The target is a DUF2945 domain-containing protein from Pseudomonas, and the sequence used may be a single domain of it. Its binding site spans strands bearing Ile20, Phe34, Arg37, Arg39 and His57, along with loops bearing Glu16, Ala17, Lys54 and Thr55.

Target sequence: MSSKYKVGDAVRWNSEAGVIRGKVTQVHTRDVEFAGRTRHCSSDEPQYEVKSDKTGHLAMHREDALDRD

The first parent sequence was a helical minibinder of 93 residues: MDDELEIAIIELDNMVLDGDDLSGEEFTQDQVDIMADALVEIERAGRKSPKARRAFIRIRRSIRRFFFRRARYPLYQEFLRKFRRRRREARRR

Structures and changes in binding were both predicted by computer, not measured in the lab.

## Variant 1: N14T, D21E, A55G

Together, N14T, D21E and A55G ranked far worse than the parent sequence, and the model could not place the binder reliably. In the parent, Asn14 of helix 1 lay against target Phe34 and hydrogen-bonded to the backbone of target Leu58 and Met60. Ala55 of helix 3 rested on target Glu16 and Ala17, while loop residue Asp21 had no steady partner. Positions 14 and 55 were thus the likelier causes.

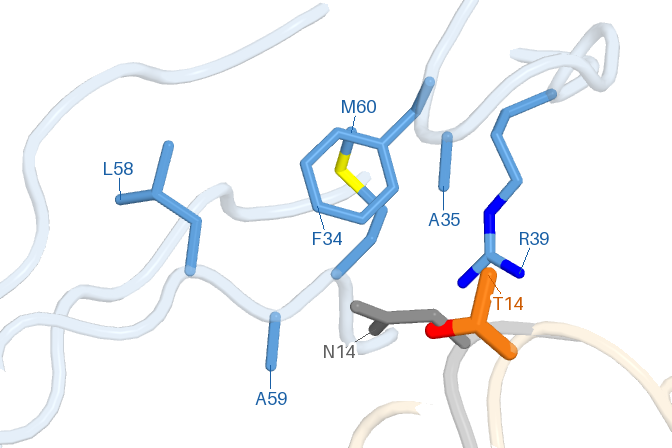
N14T, with the old side chain gray, the new one orange and target residues including Phe34, Leu58 and Met60 blue. Here and below, any dashes link polar atoms that lie close in one sampled model; the discussion ignores those that don't recur across predictions.

## Variant 2: D20E, E26Q, I59M

The variant with D20E, E26Q and I59M was predicted to bind better and became the parent sequence. The new loop residues Glu20 and Gln26 only grazed the target, and Met59 in helix 3 touched target Glu16 less than isoleucine had. Elsewhere, binder Leu17 gained a backbone hydrogen bond to target Arg37, and binder Gln31 lost its bond to target Gly36. These contacts did not clearly explain the gain.

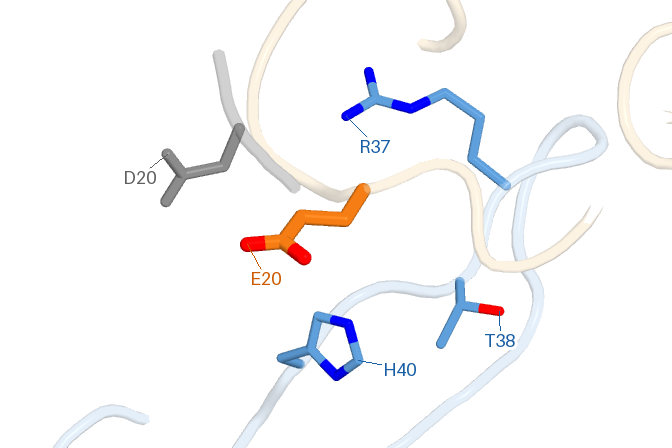
D20E near target Arg37, Thr38 and His40, with the old binder laid onto the new pose.

## Variant 3: D3E

D3E scored level with the parent and was not kept. In helix 1, the longer Glu3 still lay against target Lys54 and Thr55 but lost the salt bridge to Lys54. That bridge may be dispensable, or new contacts, such as a salt bridge from binder Glu20 to target Arg62, may have compensated.

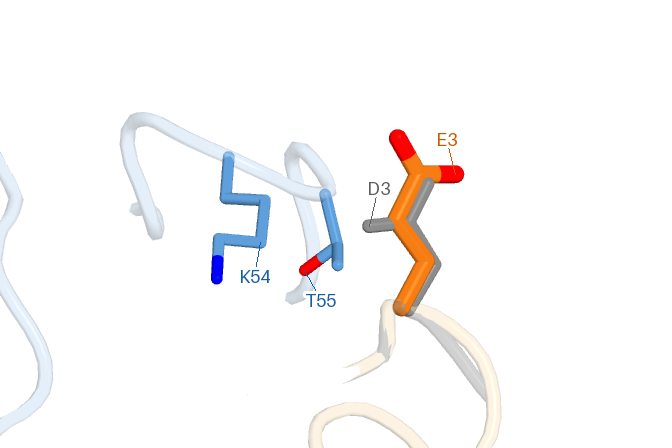
D3E beside target Lys54 and Thr55.

## Variant 4: E6D

E6D was expected to reduce affinity sharply, and it gave no dependable binding mode. Glu6 in helix 1 had nestled against target Ile20 and Thr55 while hydrogen-bonding to target Ser52 and Thr55. Aspartate keeps the charge but is a methylene shorter, so reach probably matters here.

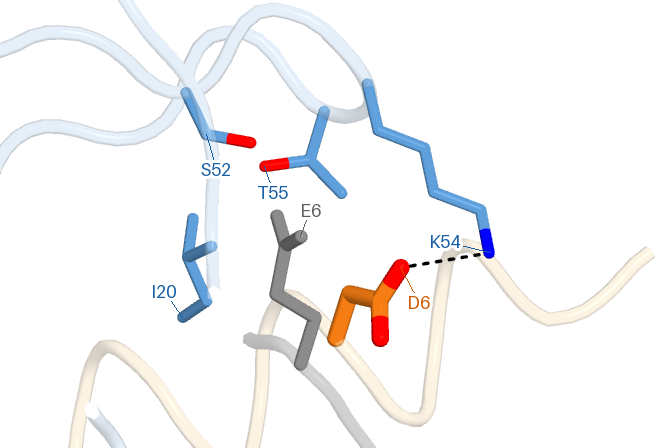
E6D among target Ile20, Ser52, Lys54 and Thr55.

## Variant 5: Q31K, R58Q

With Q31K and R58Q, the binder scored below the parent. Gln58 in helix 3 lost the salt bridge that arginine had made with target Glu16, and Lys31 in helix 2 only brushed target Gly36, where glutamine had rested. The lost charge pair was a plausible cause, though neither change was tested alone.

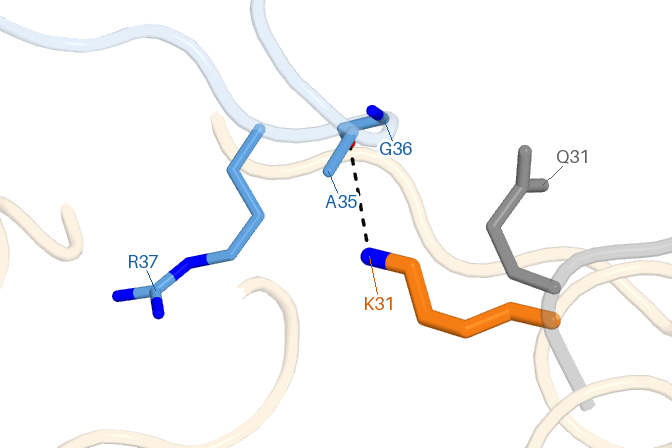
Q31K near target Ala35, Gly36 and Arg37.

## Variant 6: L5M, E6A, N14W

Combining L5M, E6A and N14W made binding far less likely, by the model, and left the binder's placement uncertain. All lie in helix 1, where Leu5 had touched target Ala17. Alanine cannot make the side-chain hydrogen bonds of Glu6, and tryptophan may be too bulky to replace Asn14 against the target backbone. Their effects could not be separated.

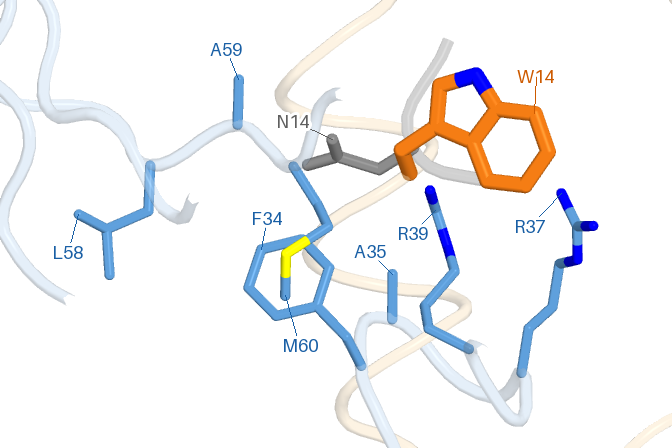
N14W near target Phe34, Arg39, Leu58 and Met60, with the variant laid onto the earlier design's pose.

## Variant 7: M15L, G19R

M15L with G19R left predicted binding about the same, so the parent stayed. Leu15 in helix 1 kept the backbone hydrogen bond to target Arg37, a kind of contact that needs no particular side chain. Loop residue Arg19 lost glycine's backbone bond to that arginine and only skimmed target Arg62 and Asp64, at no evident net cost.

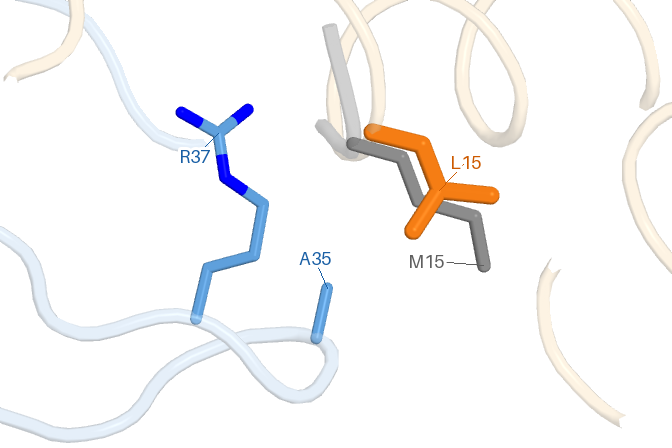
M15L beside target Ala35 and Arg37.

## Variant 8: D18F, K51R, A55S

The changes D18F, K51R and A55S ranked worse than the parent. Loop residue Asp18 had formed a salt bridge with target Arg62 and a backbone hydrogen bond to target Arg37, whereas phenylalanine simply leaned on target Arg39. In helix 3, Arg51 and Ser55 both lost contact with target Ala17, although the serine bonded to the backbone of target Glu16. Any of these losses could have contributed.

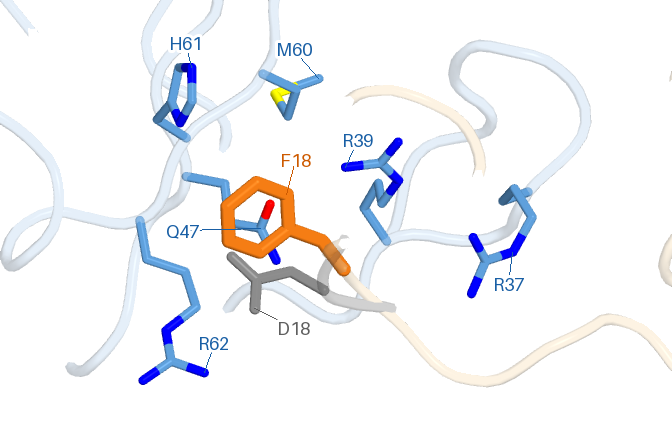
D18F with target Arg37, Arg39, Arg62 and their neighbours.

## Variant 9: E11K, F66M

E11K and F66M together made little difference to the ranking and were not carried forward. Lys11 in helix 1 lost glutamate's hydrogen bond to target His57, and Met66 in helix 3 lost a faint contact with target Arg37. Neither contact appeared essential, though gains elsewhere, including binder Leu17 against target Arg39, may have masked a cost.

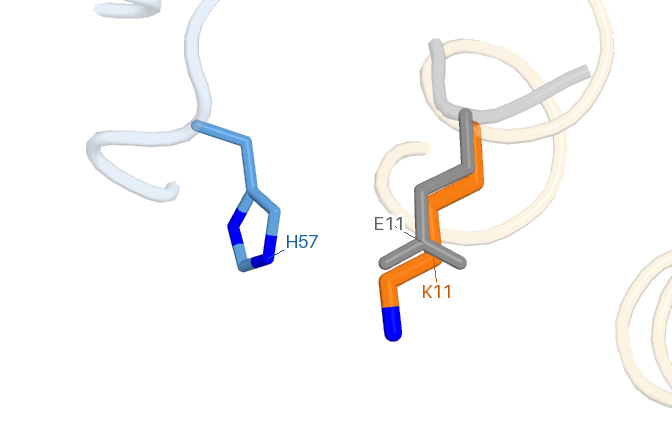
E11K next to target His57.

## Variant 10: E6D, K51R

Pairing E6D with K51R was predicted to make binding far worse, and no reliable complex emerged. Binder Lys51 had touched target Ala17, but E6D alone had already caused a large drop. Shortening the side chain that reached target Ser52 and Thr55 was probably enough.

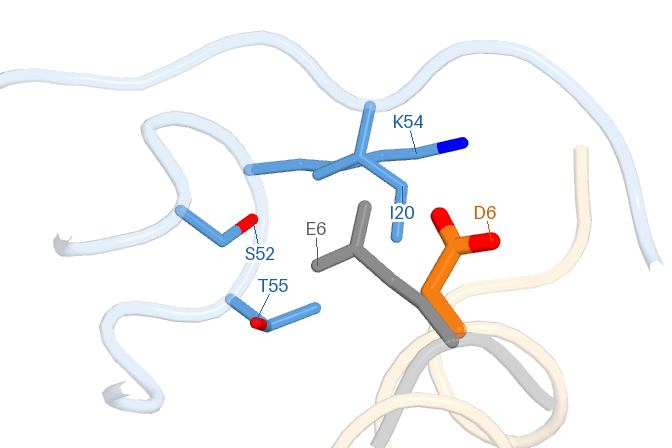
E6D with target Ile20, Ser52, Lys54 and Thr55.

## Variant 11: D13Y, Q26E

D13Y plus Q26E scored far below the parent, with no trustworthy placement. Asp13 in helix 1 had only brushed target Ser15 and Arg39, as Gln26 had target Glu33 and Gly36. Tyrosine may have crowded the interface, or glutamate may have been repelled by target Glu33, although the starting design had docked with Glu26. Such light contacts left the cause unclear.

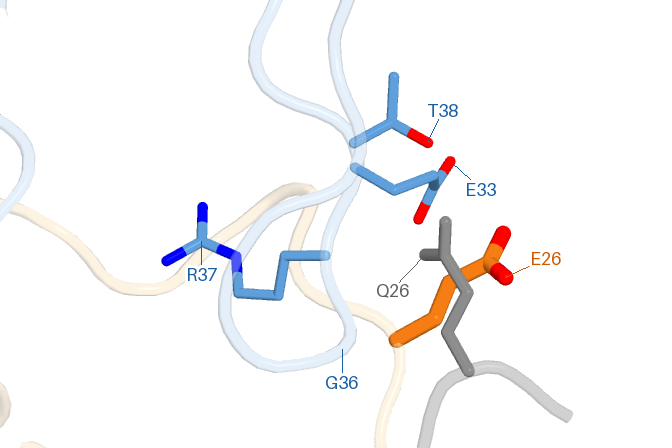
Q26E near target Glu33, Gly36, Arg37 and Thr38, with the variant laid onto the earlier design's pose.

## Variant 12: S62R

S62R was expected to enhance affinity, and this variant became the parent sequence. Ser62 in helix 3 had made no lasting contact, whereas the long, positive arginine formed a salt bridge with target Glu16, already the partner of binder Arg58. The added charge pair likely explained the gain, though binder Leu17 also settled against target Arg37 and Arg39.

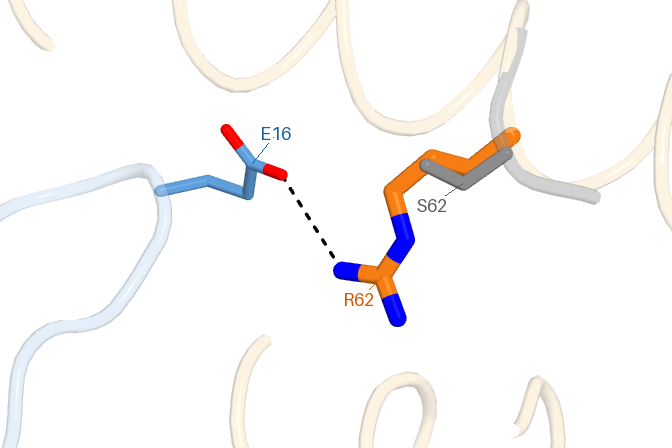
S62R beside target Glu16.

## Variant 13: L22F

L22F ranked about even with the new parent and was set aside. Unlike leucine, Phe22 in the loop lay against target Arg37 and Arg39, and binder Asp21 gained hydrogen bonds to target His40 and Gln47. However, binder Leu17 gave up its packing against those arginines, and binder Glu20 lost its salt bridge to target Arg62. Gains and losses may have cancelled.

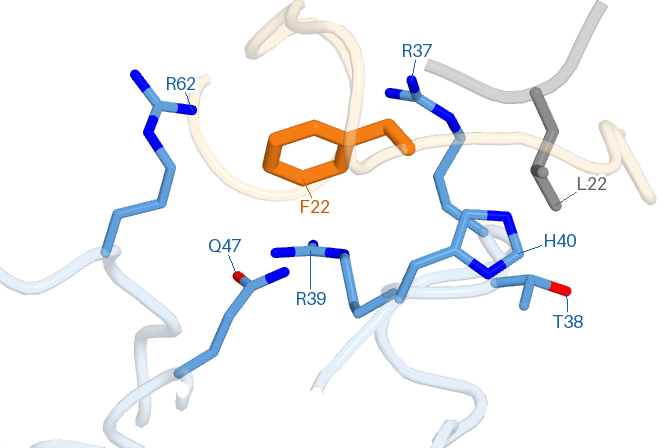
L22F near target Arg37, Arg39, His40 and Gln47, with the old binder laid onto the new pose.

## Variant 14: A55F, F66V

By the model, a binder with A55F and F66V was far less likely to bind. Phe55 still touched target Glu16 and Ala17, and Val66 lost only a slight contact with target Arg37, so the contacts explained little. A large ring may fit poorly where alanine sat against the target loop, but the valine could also have contributed.

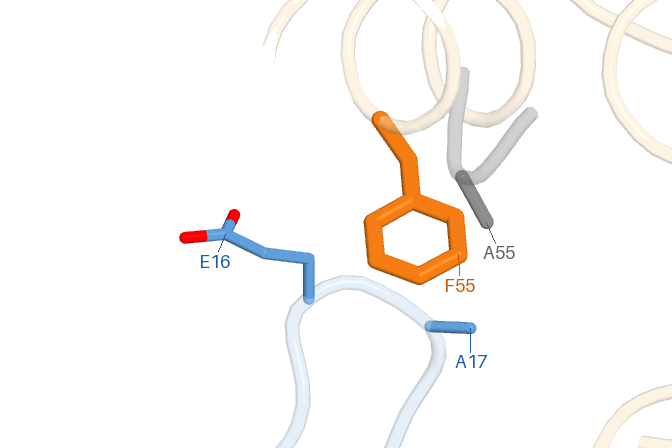
A55F beside target Glu16 and Ala17.

## Variant 15: E20M, E25K, F66I

The combination of E20M, E25K and F66I was predicted to bind worse. Met20 traded a salt bridge with target Arg62 for packing against target Arg37 and Arg39, while binder Lys25 and Ile66 had little or no contact with target Arg37. Making the binder's loop less acidic may have weakened its attraction to this arginine-rich patch.

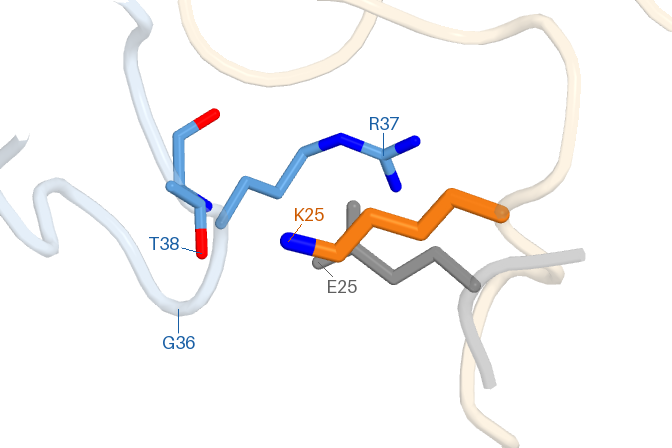
E25K near target Gly36, Arg37 and Thr38.

## Variant 16: I9L, L22V

I9L with L22V scored above the parent, and both changes were carried forward. Leu9 in helix 1 kept isoleucine's contact with target Ala17 and also reached target Ser15. Val22 settled against target Arg37 and Arg39, and the backbone of binder Asp21 bonded to target His40 and Gln47. Similar loop contacts had brought no gain with L22F, so the benefit may have come from Leu9, the smaller valine or both.

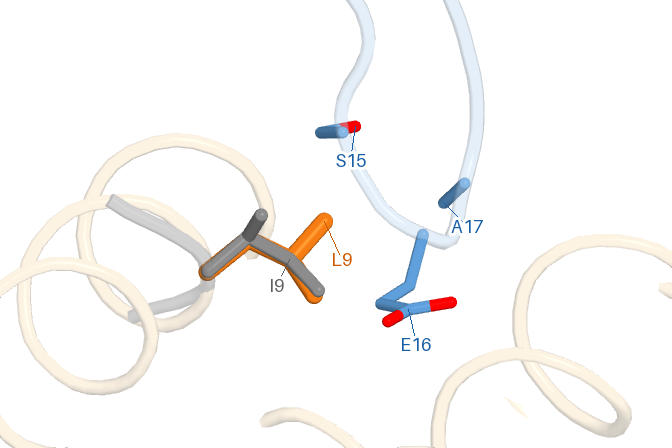
I9L with target Ser15, Glu16 and Ala17.

## Variant 17: F66W

F66W ranked worse than the updated parent. Binder Phe66 now rested against target Arg37, which tryptophan only grazed. The backbone bonds from binder Leu17 and Asp21 to the target also disappeared, suggesting that the larger ring disturbed the loop's fit.

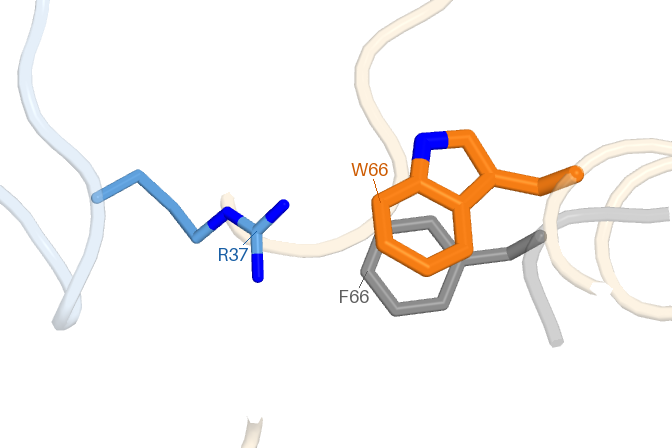
F66W next to target Arg37.

## The resulting design

Variant 16 was the best overall and ranked far better than the starting design. It carried D20E, E26Q, I59M, S62R, I9L and L22V, and its interface was predicted with confidence.

Final sequence: MDDELEIALIELDNMVLDGEDVSGEQFTQDQVDIMADALVEIERAGRKSPKARRAFIRMRRRIRRFFFRRARYPLYQEFLRKFRRRRREARRR

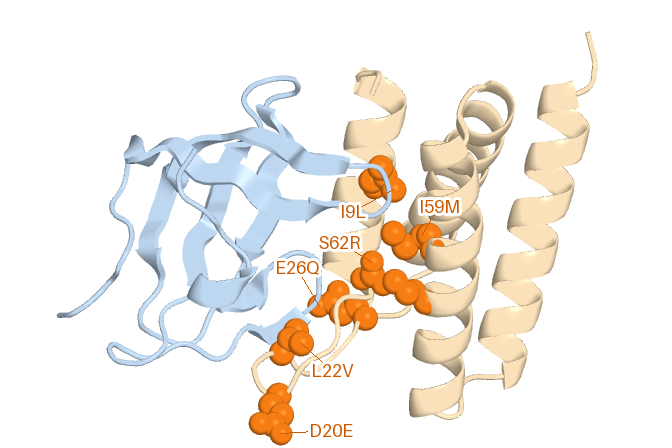
The final complex, with the target pale blue, the binder pale orange and side chains that differ from the start as orange spheres.

## What the predictions favored

In helix 1, the predictions favored a glutamate at position 6, long enough to reach target Ser52 and Thr55. Around it, aliphatic side chains at binder positions 7, 9 and 10 covered target Ala17, Ile20 and His57. Binder Asn14 offered a small amide to the target backbone and appeared worth keeping, though it was never changed alone. Positions 3, 11 and 15 seemed more tolerant.

In helix 3, the preferred designs met target Glu16 with arginines at 58 and 62 and a small alanine at 55, while Phe66 met target Arg37. The loop after helix 1 did best with acidic residues at 18, 20 and 25, a compact nonpolar residue at 22, and backbone hydrogen bonds to target Arg37, Thr38 and His40.

The clearest changes to avoid were shortening binder Glu6 and enlarging Phe66 to tryptophan. Combined changes also argued, less directly, against bulky aromatics at 13, 14 or 55, removing the charge at 58, and stripping negative charge from the loop.